Binding a strand and its flanking helices on a Fusobacterium transposase

This site on an IS200/IS605 family transposase from Fusobacterium poses a mixed chemical problem. A strand offers backbone hydrogen bonds, while the helices and loops around it place hydrophobic side chains close to charged ones. A binder has to pair with the strand and cover the nonpolar surface without leaving buried charges unpartnered.

The target sequence is: MGRKRLKGKLINLKNNRHSYYNLKYNLILVTKDNRECINKEMEKKLDVIFKELVENKNGSILDFHSRANFIYLYFELPVNLNLADFLTNLKTVSSRLIRRDFKEYLKGFYENGGFWSENYCIFTERDKFKEYIEEFFSLV

The starting design is a 93-residue minibinder: MRLEATARIGDRTLTFTLTVDDDGIANLFISNPDGDAHFGFQFSRKDPTEETADEFREALEDGDLEKAVAALGPSSPSERRRLIRLLRRLLSR

Structure prediction before any mutation:
């Protein structure tokens, strides 16, 4: 009962249902070429877009903040989601909508397509927030 | 498709995870030793190669970043250059 039950039973669904359904993520997305193009109107649109994309996957936004050349998103998702697919969809859809809604404004920053850098940072541990952010920006 | 490689570079051990979706969008995750943070690089991969894990690991450990990035298969020259630059900076730390 004990040792076999410990592996199969204890970690499974019944005792950690809330924890089983949610992981919290810190995400940094950087604008392509570090262009300082994110203004207050764009931040508001990104807030709405990210909220919809996260909530459509049964998650929630816990915090959102931007600077001119990057965003920080603190959010939770169910543990069973494919993170790479979620990140791809989040970047692709938000880029498309921002480029559509801010087309004239973005002509001064980008000649063709794209909005987000290929580089991004994602982590779950918040206690190391400053360390991970500083390391990421030292590489990009 | 999913590929995982662990490479020893100097005194560091890093884990690289590559995922490629059905549309050919790849995400390279570079995990620190604690496994709780990932630096990601997203690119387009249109020519999936088999058996890239060993090629990538060996090239990376040899310091041949052009061969390492070729094994990952970014489709555009700019993605290749930016990924080489990321890896060079990472390995020079």

All structures and outcomes here are computed, and none has been checked by experiment. Swaps always refer to the binder, and each step is made on the best design so far and compared with it.

Step 1, F39M + Q42E + R89L, sharply decreases predicted affinity. In the starting binder, F39 on strand 4 lies against target C121, E135, F136 and L139, while Q42 hydrogen-bonds to target T88 and the E118 backbone. R89 on helix 3 holds target L139. The variant cannot be placed reliably, so the loss cannot be traced to one swap.

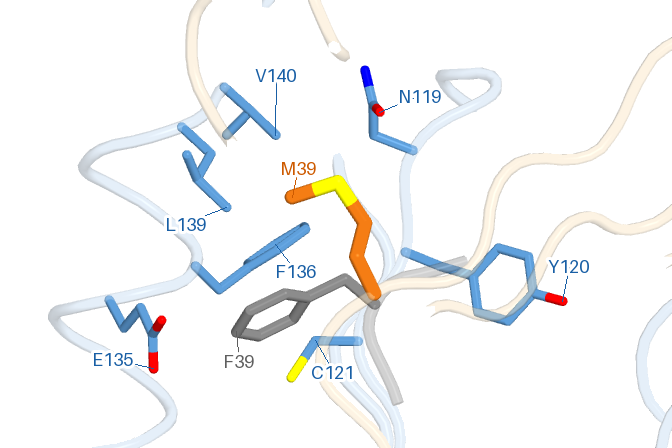
F39M is overlaid on the earlier pose near target C121, F136 and L139, with the old side chain gray, the new one orange and target residues blue. The close-ups each come from a single predicted structure, whose polar contacts are dashed; the discussion ignores those that don't recur across predictions.

Step 2, F29W + F41M + R82K, brings a large predicted loss. F29 on strand 3 normally fits against target A84, L87 and Y120, F41 covers target E118 and N119, and R82 forms a salt bridge with that glutamate. No dependable complex emerges. Tryptophan may be too bulky here, but the other swaps could also matter.

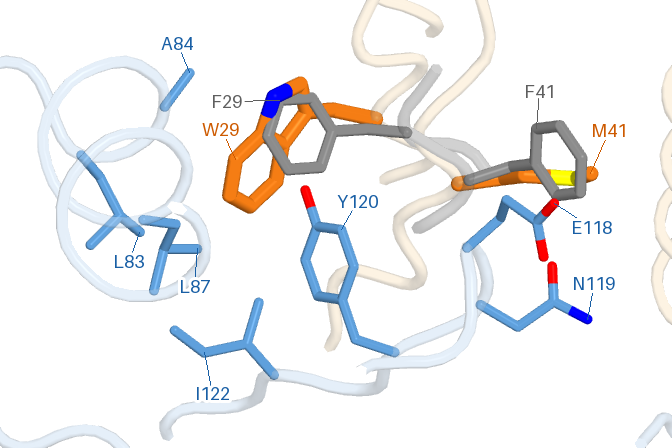
F29W and F41M are shown with target A84, L87, E118, N119 and Y120.

Step 3, F29M + L86Q + R89Y, is expected to give a much weaker binder. It removes the ring facing target Y120 and changes two helix 3 residues beside target L139, making one polar and the other aromatic. The binding mode becomes uncertain, so poorer hydrophobic packing is only an inference.

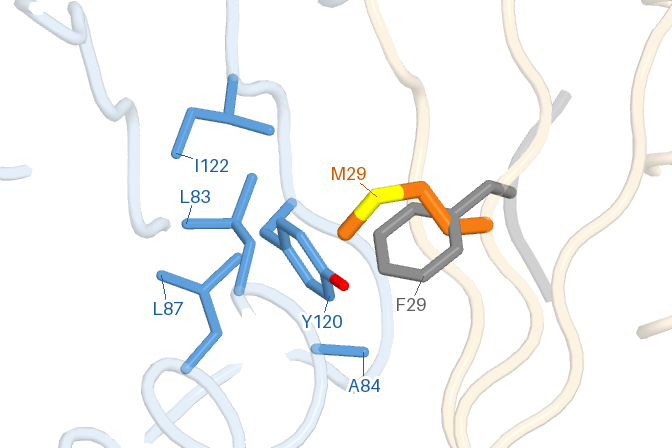
F29M is shown with target A84, L87 and Y120.

Step 4, I25V + N27D + R93K, is predicted to be very harmful. On strand 3, N27 hydrogen-bonds to both target T88 and Y120, whereas aspartate keeps only the Y120 bond. The shorter V25 just grazes target T88, and binder F29 loses target L87. K93 retains the bond to target S138 and binder D36 gains a salt bridge to target K128, which suggests that the cost lies in the loosened strand 3 contacts.

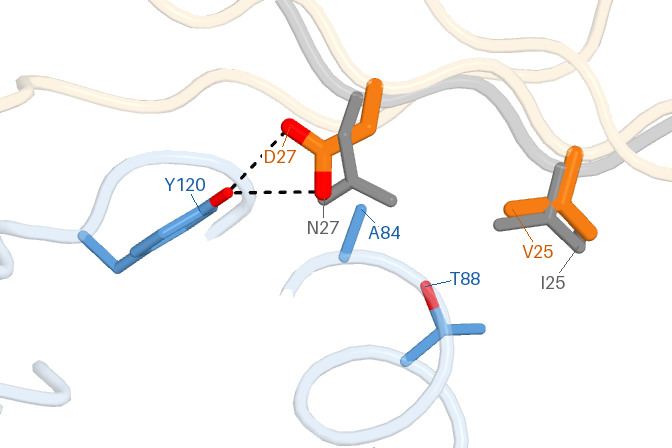
N27D and I25V are shown with target A84, T88 and Y120.

With step 5, N27P + F39M + R82Y, predicted affinity falls steeply. The swaps remove the amide bonded to target T88 and Y120, the ring against target F136, and the charge paired with target E118. Proline also tends to disrupt strands, but without a trustworthy pose these causes cannot be separated.

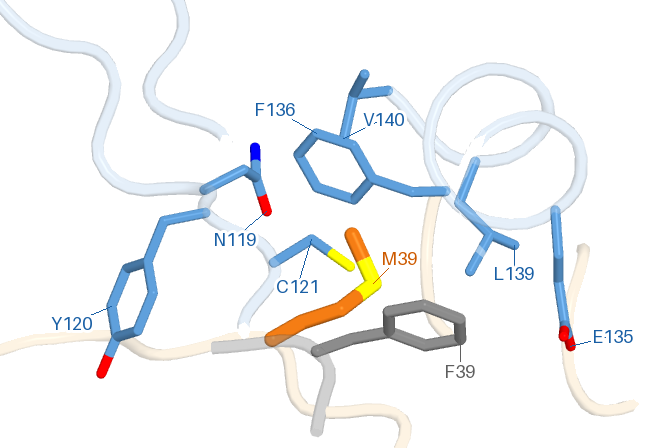
F39M is overlaid on the earlier pose beside target C121, E135, F136 and L139.

Step 6, L86F, increases predicted affinity. Leucine at this helix 3 position only brushes target N119 and L139, whereas phenylalanine rests against L139. The larger ring probably fills space beside that hydrophobic side chain, outweighing the lost contact between binder N27 and target A84. L86F is carried forward.

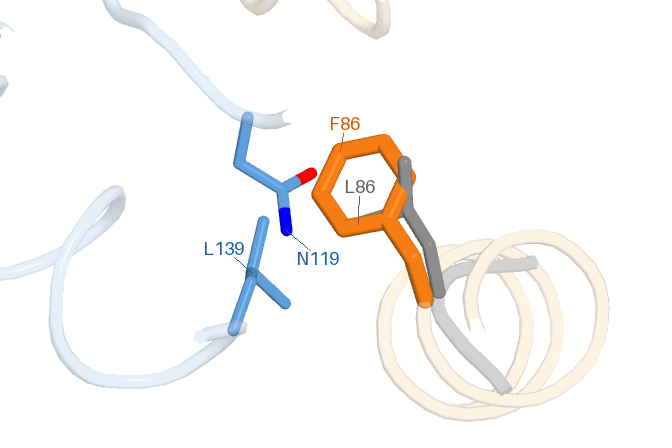
L86F is shown with target N119 and L139.

Step 7, T17I + T19D + G35S, is a predicted gain. On strand 2, D19 sits more closely against target A84 than threonine does, despite the nearby negative charge of target D85, and I17 makes no lasting contact in this model. S35 grazes target Y132, and its loop neighbor D36 gains a hydrogen bond to the backbone of target T124. Replacing glycine may steady that loop, although no swap is isolated. All three are kept.

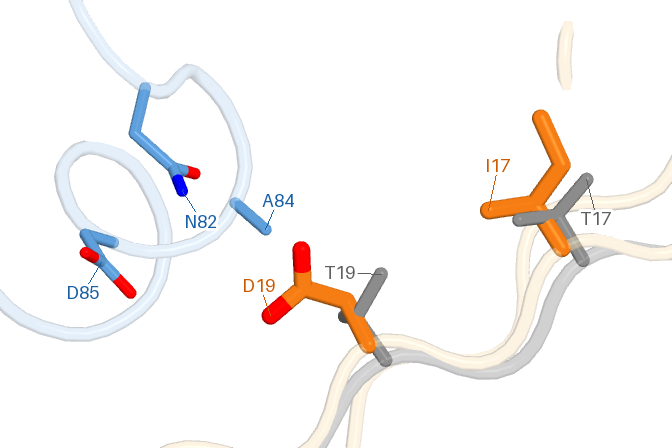
T19D and T17I are shown with target N82, A84 and D85.

Step 8, F39K, causes a large predicted loss. Lysine still reaches target L139 and forms a salt bridge with target E135, but it gives up the ring's contacts with target C121 and F136. An ion pair apparently cannot repay the cost of leaving this largely nonpolar patch poorly filled.

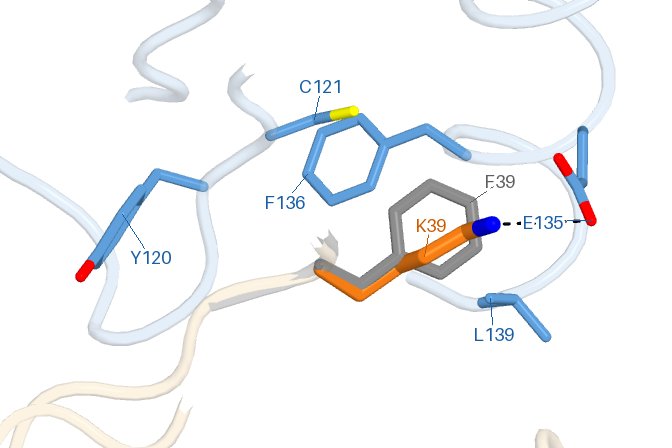
F39K is shown with target C121, E135, F136 and L139.

Step 9, A5S + I25V + S78R, is expected to give a stronger binder. S78 on helix 3 has no stable partner, but arginine reaches target D33 and E118 and forms salt bridges with both. These plausibly outweigh its contact with the positively charged target K32 and the loss of the bond from binder R89 to the target L139 backbone. V25 maintains contact with target T88, and S5 stays off the interface. The three swaps join the best design so far.

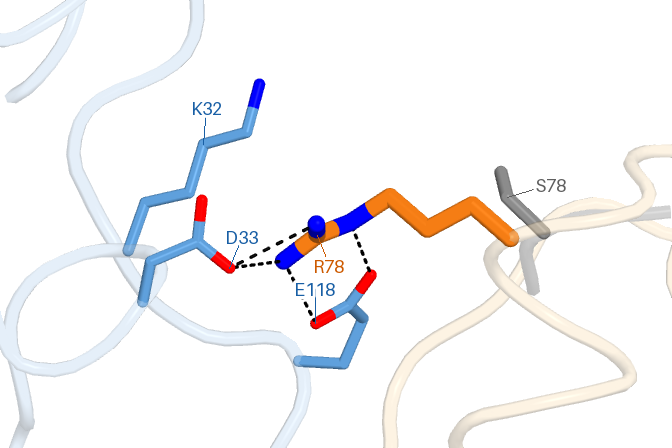
S78R is shown with target K32, D33 and E118.

Step 10, D21N + D34G + L91A, leaves predicted affinity about the same. N21 removes a negative charge near target D85 but touches the surface only lightly, and the other two positions make no regular contact. That repulsion may therefore cost little. The swaps are not kept.

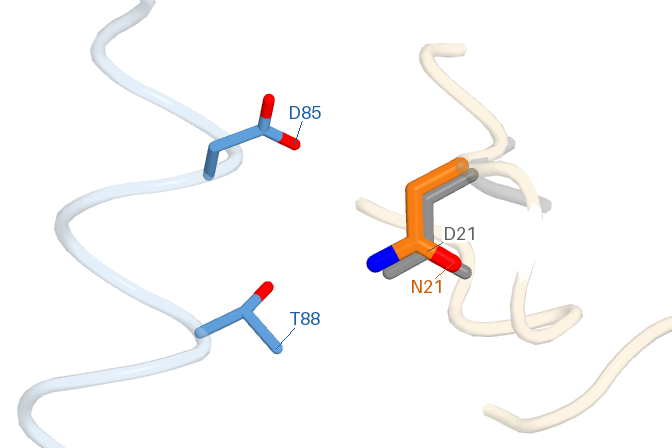
D21N is shown with target D85 and T88.

Step 11, D34G + L90V + S92A, is predicted to be harmless, though it is not adopted. Valine on helix 3 meets target L139 as leucine does, so a smaller hydrophobic residue seems sufficient. Binder positions 34 and 92 remain off the interface, and a new hydrogen bond from binder N32 to target E135 brings no net benefit.

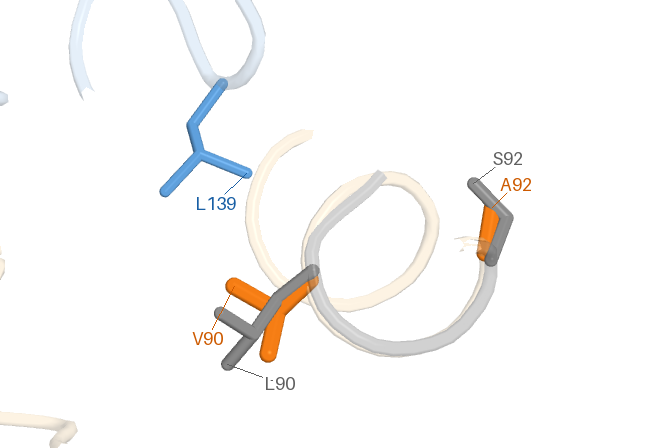
L90V and S92A are shown with target L139.

Step 12, R2H, makes no appreciable difference to predicted affinity. The strand 1 arginine only skims target N82 and A84, so histidine probably gives up little by losing them. R2 stays.

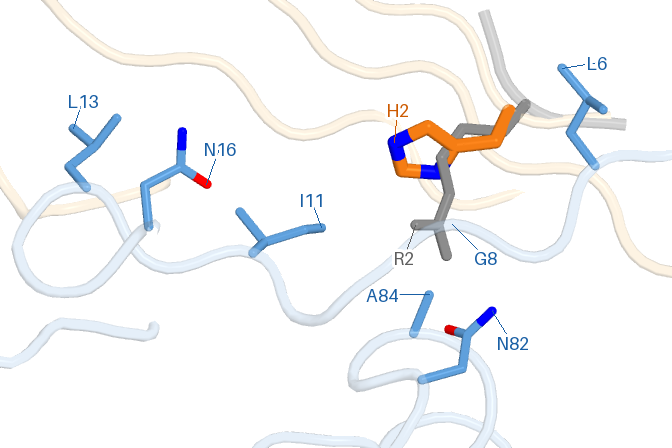
R2H is shown with target L13, N82 and A84.

Step 13, D19E + F29H + F41E, greatly decreases predicted affinity. F29, which now also contacts target L13, becomes a more polar ring in a hydrophobic setting. F41E puts an acid where phenylalanine lies against target E118, and E19 retains a negative charge at a position near target D85. Lost packing and repulsion are plausible causes, but the variant has no reliable placement to confirm them.

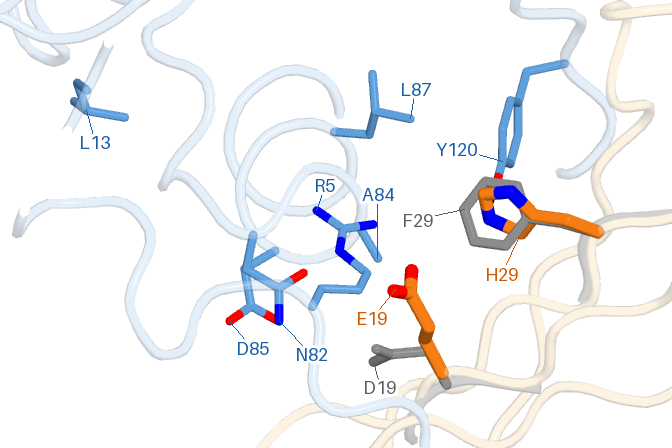
F29H and D19E are shown with target L13, A84, D85, L87 and Y120.

Step 14, R2L + E79Y + F86L, is predicted to be strongly harmful. R2 and E79 have only glancing contacts, while F86L removes the ring against target L139. That reversal probably contributes, given step 6. It does not fully explain why the pose becomes uncertain, since the starting design docks with leucine there.

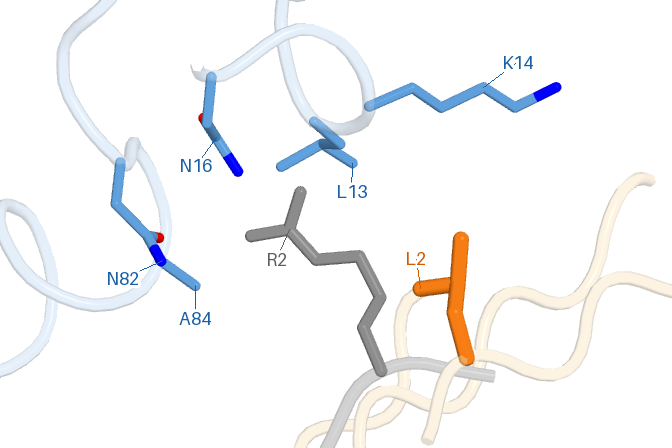
R2L is overlaid on the earlier pose near target L13, N82 and A84.

Step 15, D54E, is predicted to be neutral. Neither acid engages the target from this position on helix 1, and the charge is unchanged. D54 is retained.

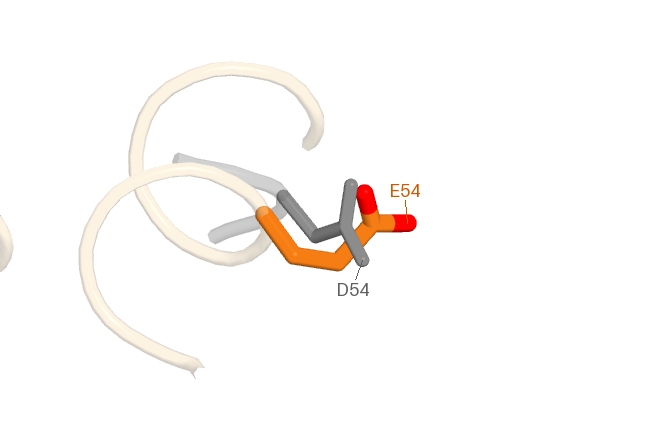
D54E is shown with no target residue close enough to draw.

Step 16, H38M + G40W + R85L, is expected to yield a far weaker binder. H38 and G40 on strand 4 pair through their backbones with target I122 and Y120, and R85 hydrogen-bonds to the backbone of target V140. No convincing complex forms after the swaps. Tryptophan in place of glycine may wedge the paired strands apart, although it is not tested alone.

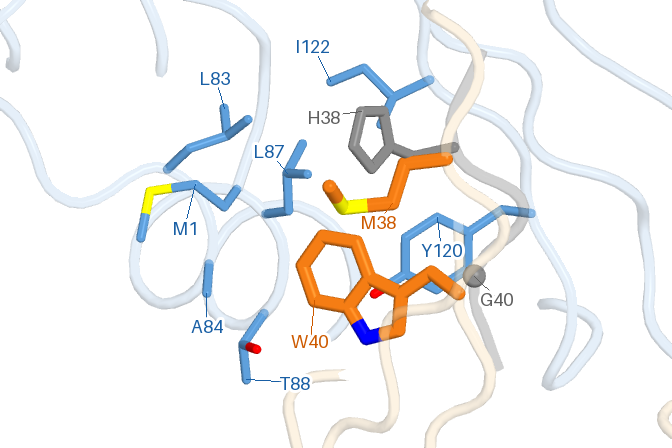
G40W and H38M are shown with target L87, T88, Y120 and I122.

After step 17, I17L + H38Y + R89K, predicted affinity is essentially unchanged. Y38 preserves the pairing with target I122, as a backbone interaction allows. K89 still lies against target L139 but drops the bond to the target V140 backbone, and L17 loses the contact that I17 now makes with target L13. Those contacts appear dispensable in this combination. None of the swaps is carried forward.

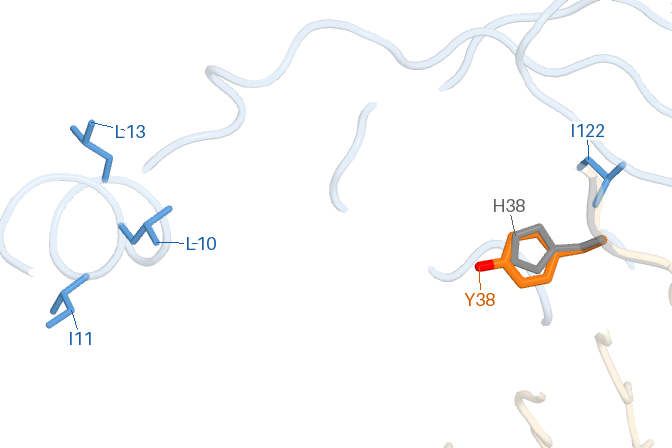
H38Y is shown with target L10, I11, L13 and I122.

Step 18, D19V + S35Q + R93K, produces a large predicted loss. V19 stays against target A84, and Q35 gains contact with target Y132 and a hydrogen bond to target E135. At the binder's terminus, lysine trades the arginine's salt bridge with target E135 for a hydrogen bond to target S138. R93K also appears in step 4, which makes it a suspect, but the contacts do not explain so large a drop.

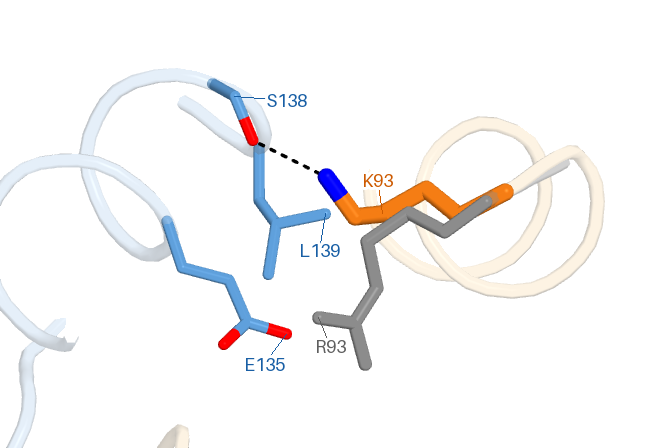
R93K is shown with target E135, S138 and L139.

The best design overall comes from step 9 and carries A5S + T17I + T19D + I25V + G35S + S78R + L86F. Its interface is modelled with confidence, and it is expected to be a much stronger binder than the start.

Its sequence is: MRLESTARIGDRTLTFILDVDDDGVANLFISNPDSDAHFGFQFSRKDPTEETADEFREALEDGDLEKAVAALGPSSPRERRRLIRFLRRLLSR

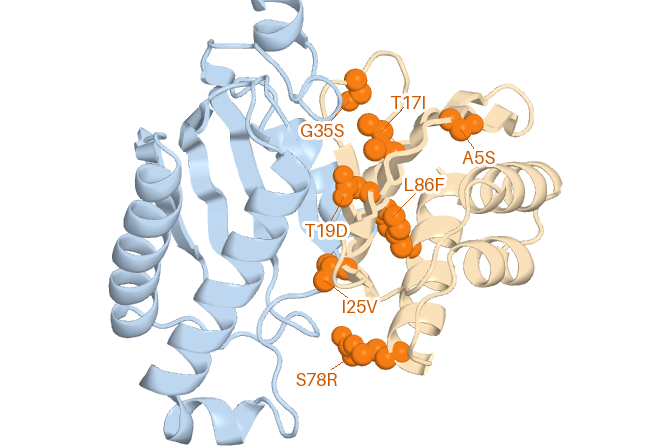
The final complex is shown with the target pale blue, the binder pale orange and the side chains that differ from the start as orange spheres.

The predictions favor a binder whose positions 38, 40 and 42 pair through the backbone with target I122, Y120 and E118. Position 38 accepts histidine or tyrosine, while position 40 probably needs to stay small. The clearest side-chain preference is for F39 against target C121, F136 and L139, together with F86 on the same leucine, where L90 or V90 adds cover. Grouped swaps also support keeping F29 against target L87 and Y120, F41 over target E118 and N119, and a neutral amide at position 27 between target T88 and Y120.

Around this core, the predictions favor arginines facing acids: R78 and R82 at the patch formed by target D33 and E118, and more tentatively R93 at target E135. They argue against replacing F39 with a charged residue, even for a salt bridge, and less directly against polar replacements for the other interface phenylalanines, proline in strand 3 and bulk at position 40.